# Fitting a helical minibinder to a VOC domain-containing protein

A tryptophan stands out from one of the target's strands, its broad indole ring able both to lie against a nonpolar side chain and to donate a hydrogen bond. The target is a VOC domain-containing protein, and the site around this ring consists of strands bordered by loops. The binder is a helical miniprotein of 68 residues.

Target sequence: MELGAFSVSLTVKDINKSKAFYENLGFQSFGGDPEQHWLIMKNGSCVIGLFQGMFEQNILTFNPGWNQEAENMDWFTDVRDLQKQLKEKGIKILSEADEAGEGPESFTIEDPDGNPILIDQHR

Starting binder: QKGEKESKLKLILMIFDAVMSVLFREFEKIAEKGDDDDDDEEKLRKIIDRAVKIKDSFVENLIRILNQ

All structures and binding effects described here are predicted by computation, and none has been measured in a laboratory. Each candidate is made from, and compared with, the best design so far, called the template. Mutations are always in the binder, and target residues are labelled as such. The first template is the starting binder, which has no reliably predicted position on the target.

## The faces of the two helices

The first candidate combines D17T and L23A in helix 1, and predicted binding is essentially unchanged. One mutation removes a charge and the other trims a nonpolar side chain. The binder cannot be placed reliably before or after, so there are no contacts to compare, and neither mutation is kept.

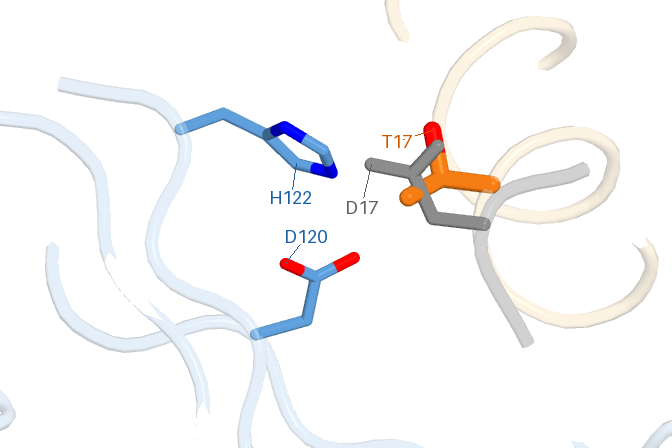
D17T near target D120 and H122, with the old side chain in gray, the new one in orange and target residues in blue. Dashes in these pictures mark polar contacts in a single prediction; the text follows the consensus of the predictions, so the two can differ.

With I54F in helix 2, predicted binding is improved. The binder now has a defined position, with F54 resting against target W38, the strand tryptophan, and target F51 and M54. A flat aromatic ring plausibly fits this patch of rings and methionine better than branched isoleucine does. This candidate becomes the template.

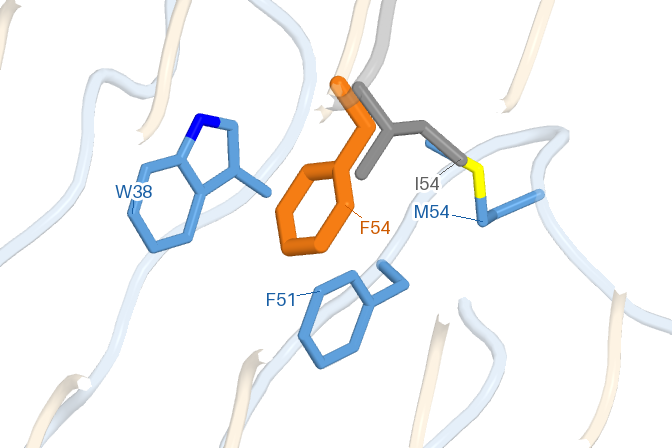
I54F with target W38, F51 and M54.

## Around target E69 and W38

S7K, early in helix 1, leaves predicted binding about the same. The binder's serine hydrogen-bonds to the backbone of target E69, whereas lysine lies against that residue and forms a salt bridge with target E71. One polar interaction seems to replace another of similar worth, and the template keeps serine.

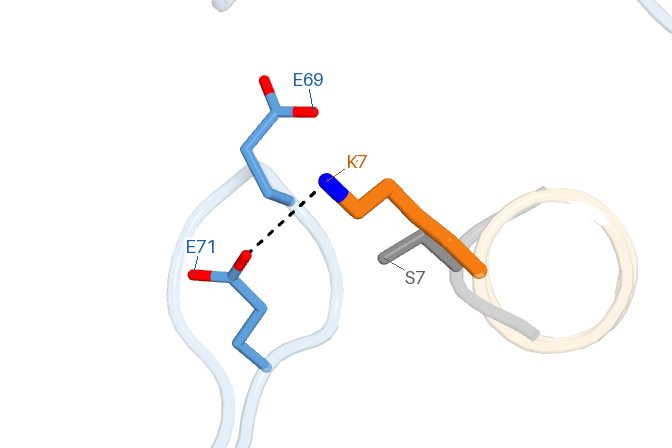
S7K beside target E69 and E71.

The next candidate carries S57L in helix 2, and predicted binding is reduced. Binder S57 sits against target Q36 and W38 and hydrogen-bonds to the tryptophan. With leucine, the binder's placement becomes uncertain. Leucine has no hydroxyl and may be too bulky for this spot, so S57 stays.

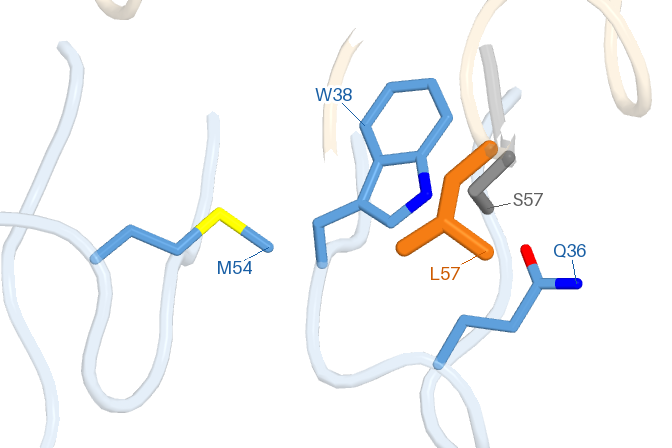
S57L with target Q36, W38 and M54.

## Helix 1 across the strands

Making L11A and L13Y together in helix 1 reduces predicted binding. Binder L11 touches target F30, K42, E69 and A70, of which alanine retains only F30. Position 13 changes partner from target H122 to W66. Elsewhere, binder S7 loses its bond to target E69 and binder K10 leaves target W66, although binder R64 gains a salt bridge with target D33. Lost leucine packing is a plausible cause, but the paired mutations cannot be judged separately. Both are dropped.

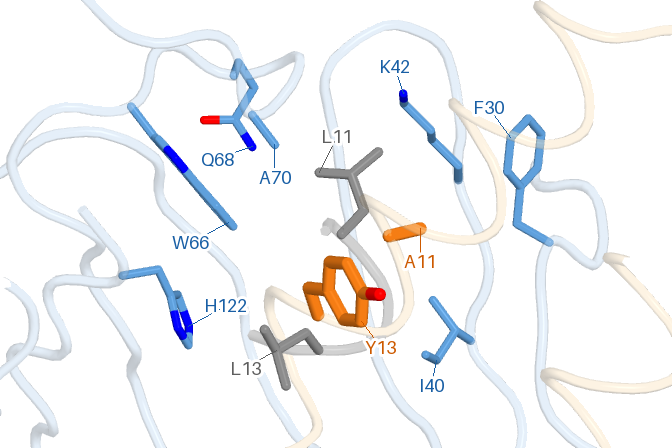
L11A and L13Y among target F30, K42, W66, A70 and H122.

Predicted binding holds roughly steady with I15V in helix 1. Valine is a carbon smaller yet still meets target I40 and F51, which may explain the tolerance. Binder L11 and I12 lose some packing, while binder K10 gains a hydrogen bond to the backbone of target A70 and binder R25 a salt bridge with target E110. The template retains I15.

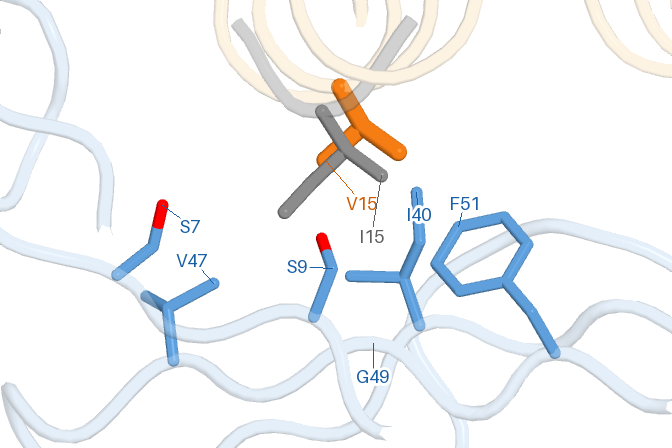
I15V with target residues including I40, V47 and F51.

K10E and R25Y come together in helix 1, and predicted binding is reduced. Binder K10 contacts target W66 and A70, while glutamate keeps only W66. Binder R25 just grazes target L94, whereas tyrosine lies against target L94 and E110 and hydrogen-bonds to the latter. Binder V22 and E26 also reach target F55, but binder S7 and L11 lose target E69.

Both mutations make the binder more negative near acidic parts of the target, which might outweigh the added contacts. Neither can be blamed alone, and neither is carried forward.

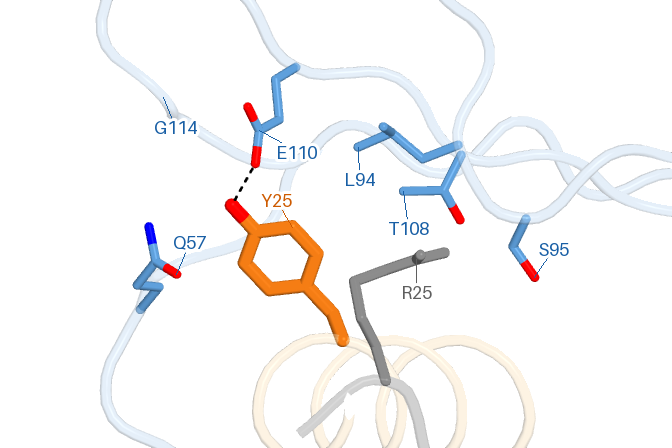
R25Y with target residues including L94, T108 and E110.

## Helix 2 beside target M54 and Q36

For R50K in helix 2, predicted binding is practically unchanged. Lysine does what arginine does, lying along target M54 and hydrogen-bonding to its backbone. Both side chains offer a long carbon stem with a positive, hydrogen-donating tip, which probably makes them interchangeable here. R50 remains.

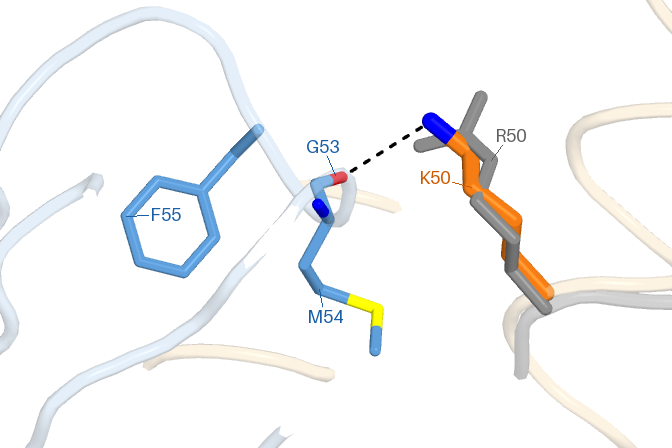
R50K beside target G53, M54 and F55.

S57W, further along helix 2, reduces predicted binding. Where serine fits against target Q36 and W38, tryptophan leaves the binder without a dependable placement. Since leucine has the same effect, the likely requirement is small size, a hydroxyl that can bond to target W38, or both. The template keeps S57.

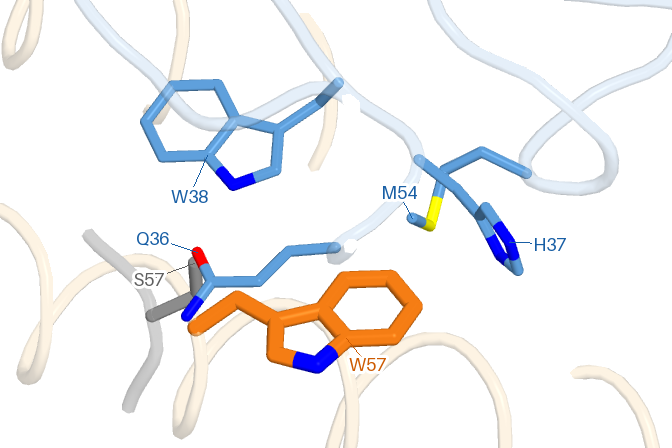
S57W with target Q36, H37, W38 and M54.

## The loops bordering the site

L13P in helix 1 makes little difference to predicted binding. Leucine rests on target H122, which proline only brushes. Binder S7 and L11 lose target E69, while binder K10, V22 and R25 gain contacts with target A70, F55 and E110, respectively. Proline usually disturbs a helix, and the contacts do not explain why it is tolerated. It is not adopted, but the result suggests that L13 contributes little.

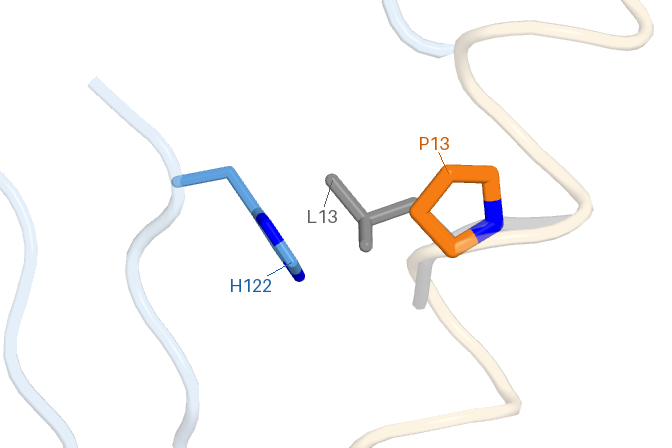
L13P next to target H122.

After S7G in helix 1, predicted binding is much as before. Glycine gives up the hydrogen bond to the backbone of target E69 and makes no lasting contact. Binder V22 meanwhile reaches target F55, and binder R25 pairs with target E110. Taken with S7K, this suggests the serine's bond is dispensable. The template stays as it is.

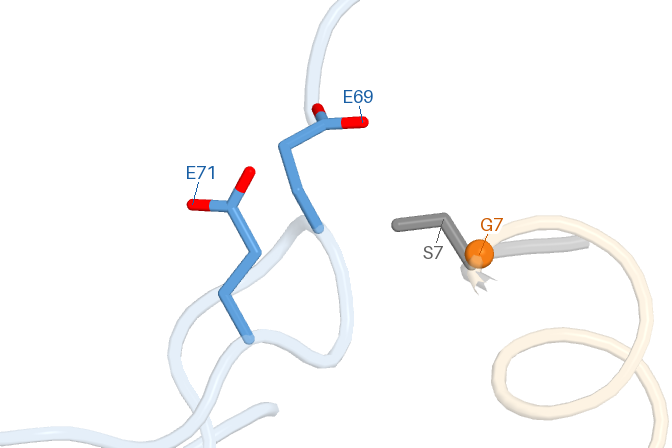
S7G near target E69 and E71.

The candidate with R50G in helix 2 shows reduced predicted binding. Glycine has no side chain to reproduce arginine's packing and hydrogen bond at target M54, and the binder can no longer be placed with confidence. Lysine preserves those contacts and is tolerated, so their loss is a likely cause, though glycine may also loosen the helix. R50 is retained.

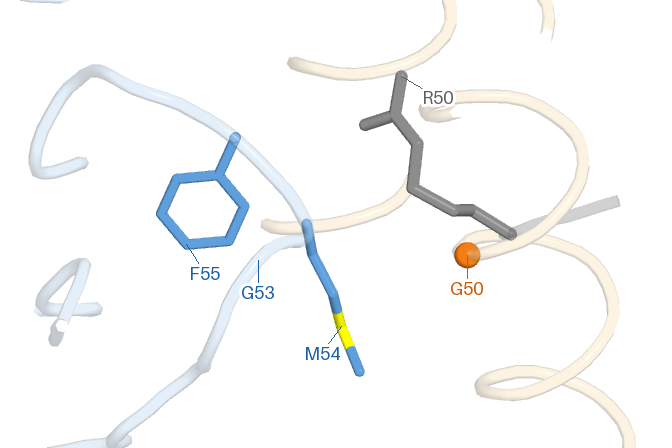
R50G beside target G53, M54 and F55.

## Helix 1 between target F30 and P116

With M14F in helix 1, predicted binding is greatly improved. Methionine touches target N63 and W66. Phenylalanine keeps these and extends to target A5, S7, T61, F62 and H122, so its rigid ring appears to fill a hollow between strands and loops more completely.

The neighbors adjust too. Binder K8 bonds to the backbone of target F30, and binder I15 and A18 meet target S7 and T61, respectively. Binder L11 loses target K42 and E69, and binder D17 no longer rests against target D120. The new template carries F14 along with F54.

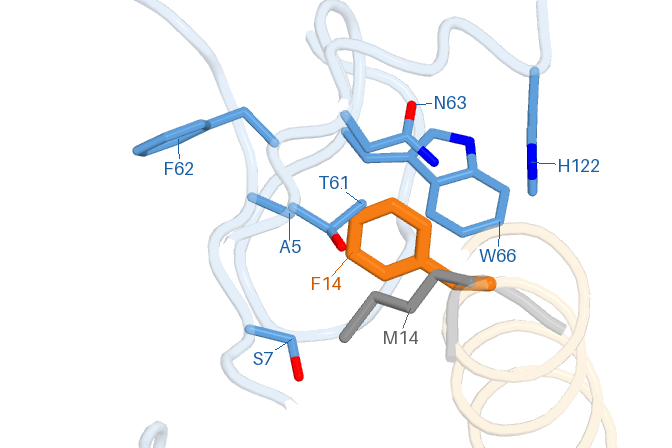
M14F among target A5, S7, T61, F62, N63, W66 and H122.

Pairing K8R with S21T in helix 1 improves predicted binding. Arginine keeps lysine's packing and backbone hydrogen bond at target F30, although binder I12 loses touch with that residue. Threonine settles against target L118, which serine hardly reaches. Its extra methyl group is an attractive explanation, but no candidate separates the two mutations. Both enter the template.

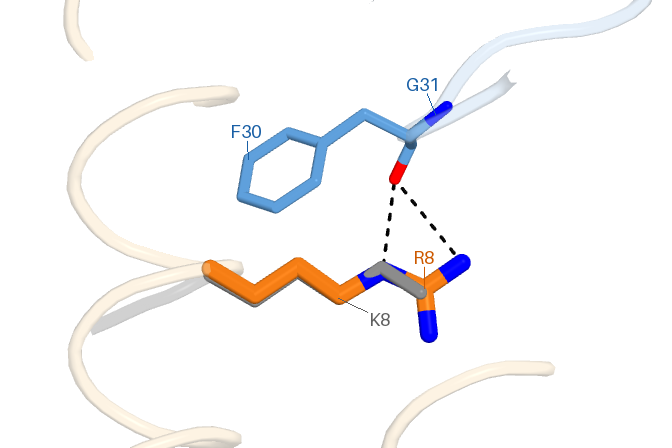
K8R with target F30 and G31.

V22M in helix 1 leaves predicted binding about level. Methionine meets target I59 and P116, just as valine does, so the longer chain seems to add little. Binder V19 gains target M54 while binder F14 loses target W66. Valine stays.

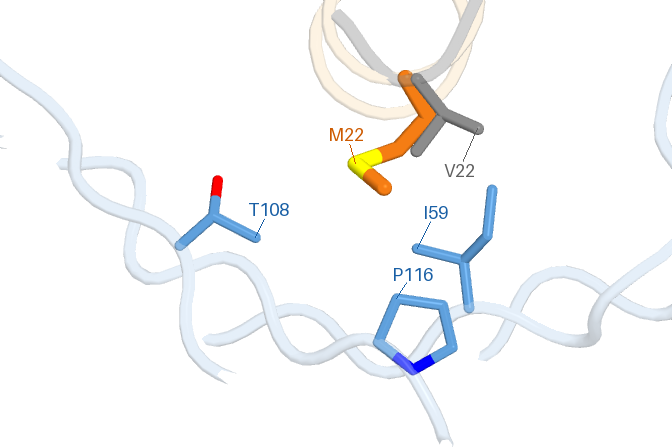
V22M with target I59, T108 and P116.

When F14L accompanies V22M in the same helix, predicted binding is reduced. Leucine keeps target W66 but gives up target A5, T61, F62, N63 and H122, and binder I12, I15 and A18 also lose strand contacts. Gains elsewhere, including binder M22 reaching target F55 and Q57, do not compensate. Because V22M alone is about neutral, F14L is the likely cause: leucine, like methionine at position 14, seems unable to fill the space as the ring does. The candidate is set aside.

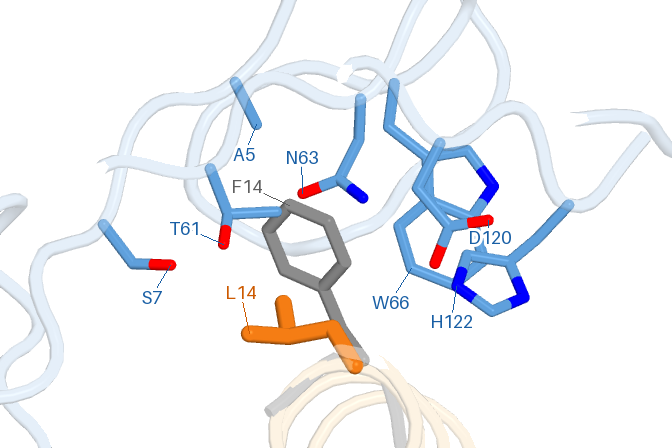
F14L among target residues including A5, T61, N63, W66 and H122.

## The loop around target A70

Predicted binding is about unchanged by L11Y in helix 1. Tyrosine keeps leucine's contacts with target F30 and A70, adds target V47 and Q68, and hydrogen-bonds to both the backbone and side chain of that glutamine. However, binder F14, I15 and F58 lose target A5, S7 and W38, respectively. The local gains may be offset by these shifts, and the template keeps L11.

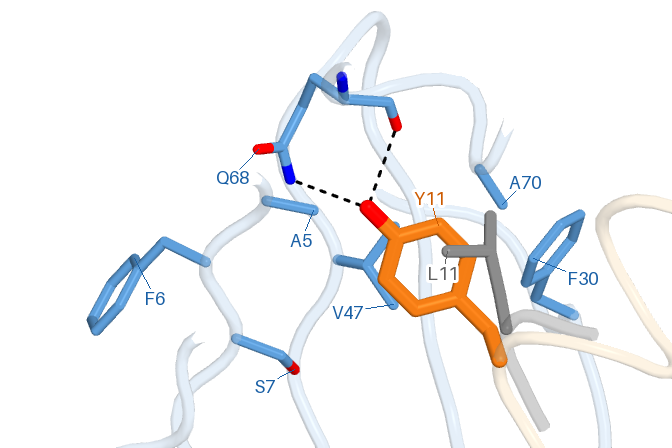
L11Y with target residues including F30, V47, Q68 and A70.

K10R, also in helix 1, has no appreciable effect on predicted binding. Arginine lies against target W66 and A70 as lysine does, and adds hydrogen bonds to target N72 and the backbone of target A70. Binder V19 gains target M54, while binder F14 loses target H122. Surface hydrogen bonds compete with water, which may be why the new ones add little. K10 stays.

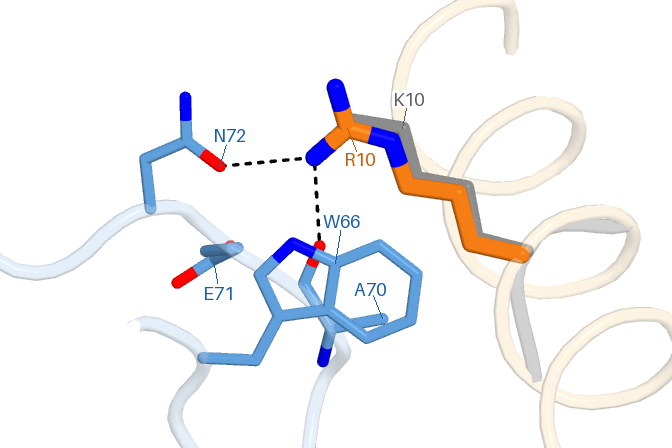
K10R beside target W66, A70, E71 and N72.

## The whole interface

The best design carries K8R, M14F, S21T and I54F. Its predicted binding is greatly improved over the start, and its interface is modelled with confidence.

Final binder: QKGEKESRLKLILFIFDAVMTVLFREFEKIAEKGDDDDDDEEKLRKIIDRAVKFKDSFVENLIRILNQ

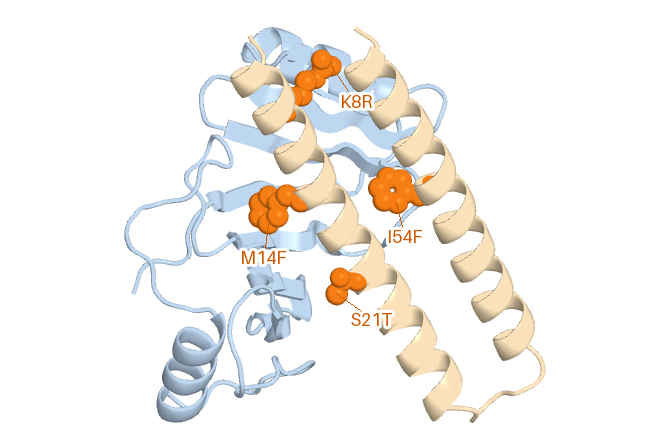
The final complex, with the target in pale blue, the binder in pale orange and side chains that differ from the start as orange spheres.

The predictions favor an aromatic anchor on each helix: binder F14 among target T61, F62, N63, W66 and H122, and binder F54 against target W38, F51 and M54. They also favor small, polar serine at binder position 57, beside target Q36 and W38, and arginine or lysine at position 50 to reach the backbone of target M54. Binder R8 and T21, facing target F30 and L118, are favored as a pair.

Nonpolar side chains at binder positions 11, 15 and 22 complete the packing with some freedom of size, while positions 7 and 13 tolerate the single mutations tried. Extra polar contacts along the loop around target A70 bring no clear predicted gain. The predictions argue against bulky residues at binder position 57, glycine at 50 and an aliphatic replacement for the ring at 14, as well as the combinations L11A with L13Y and K10E with R25Y.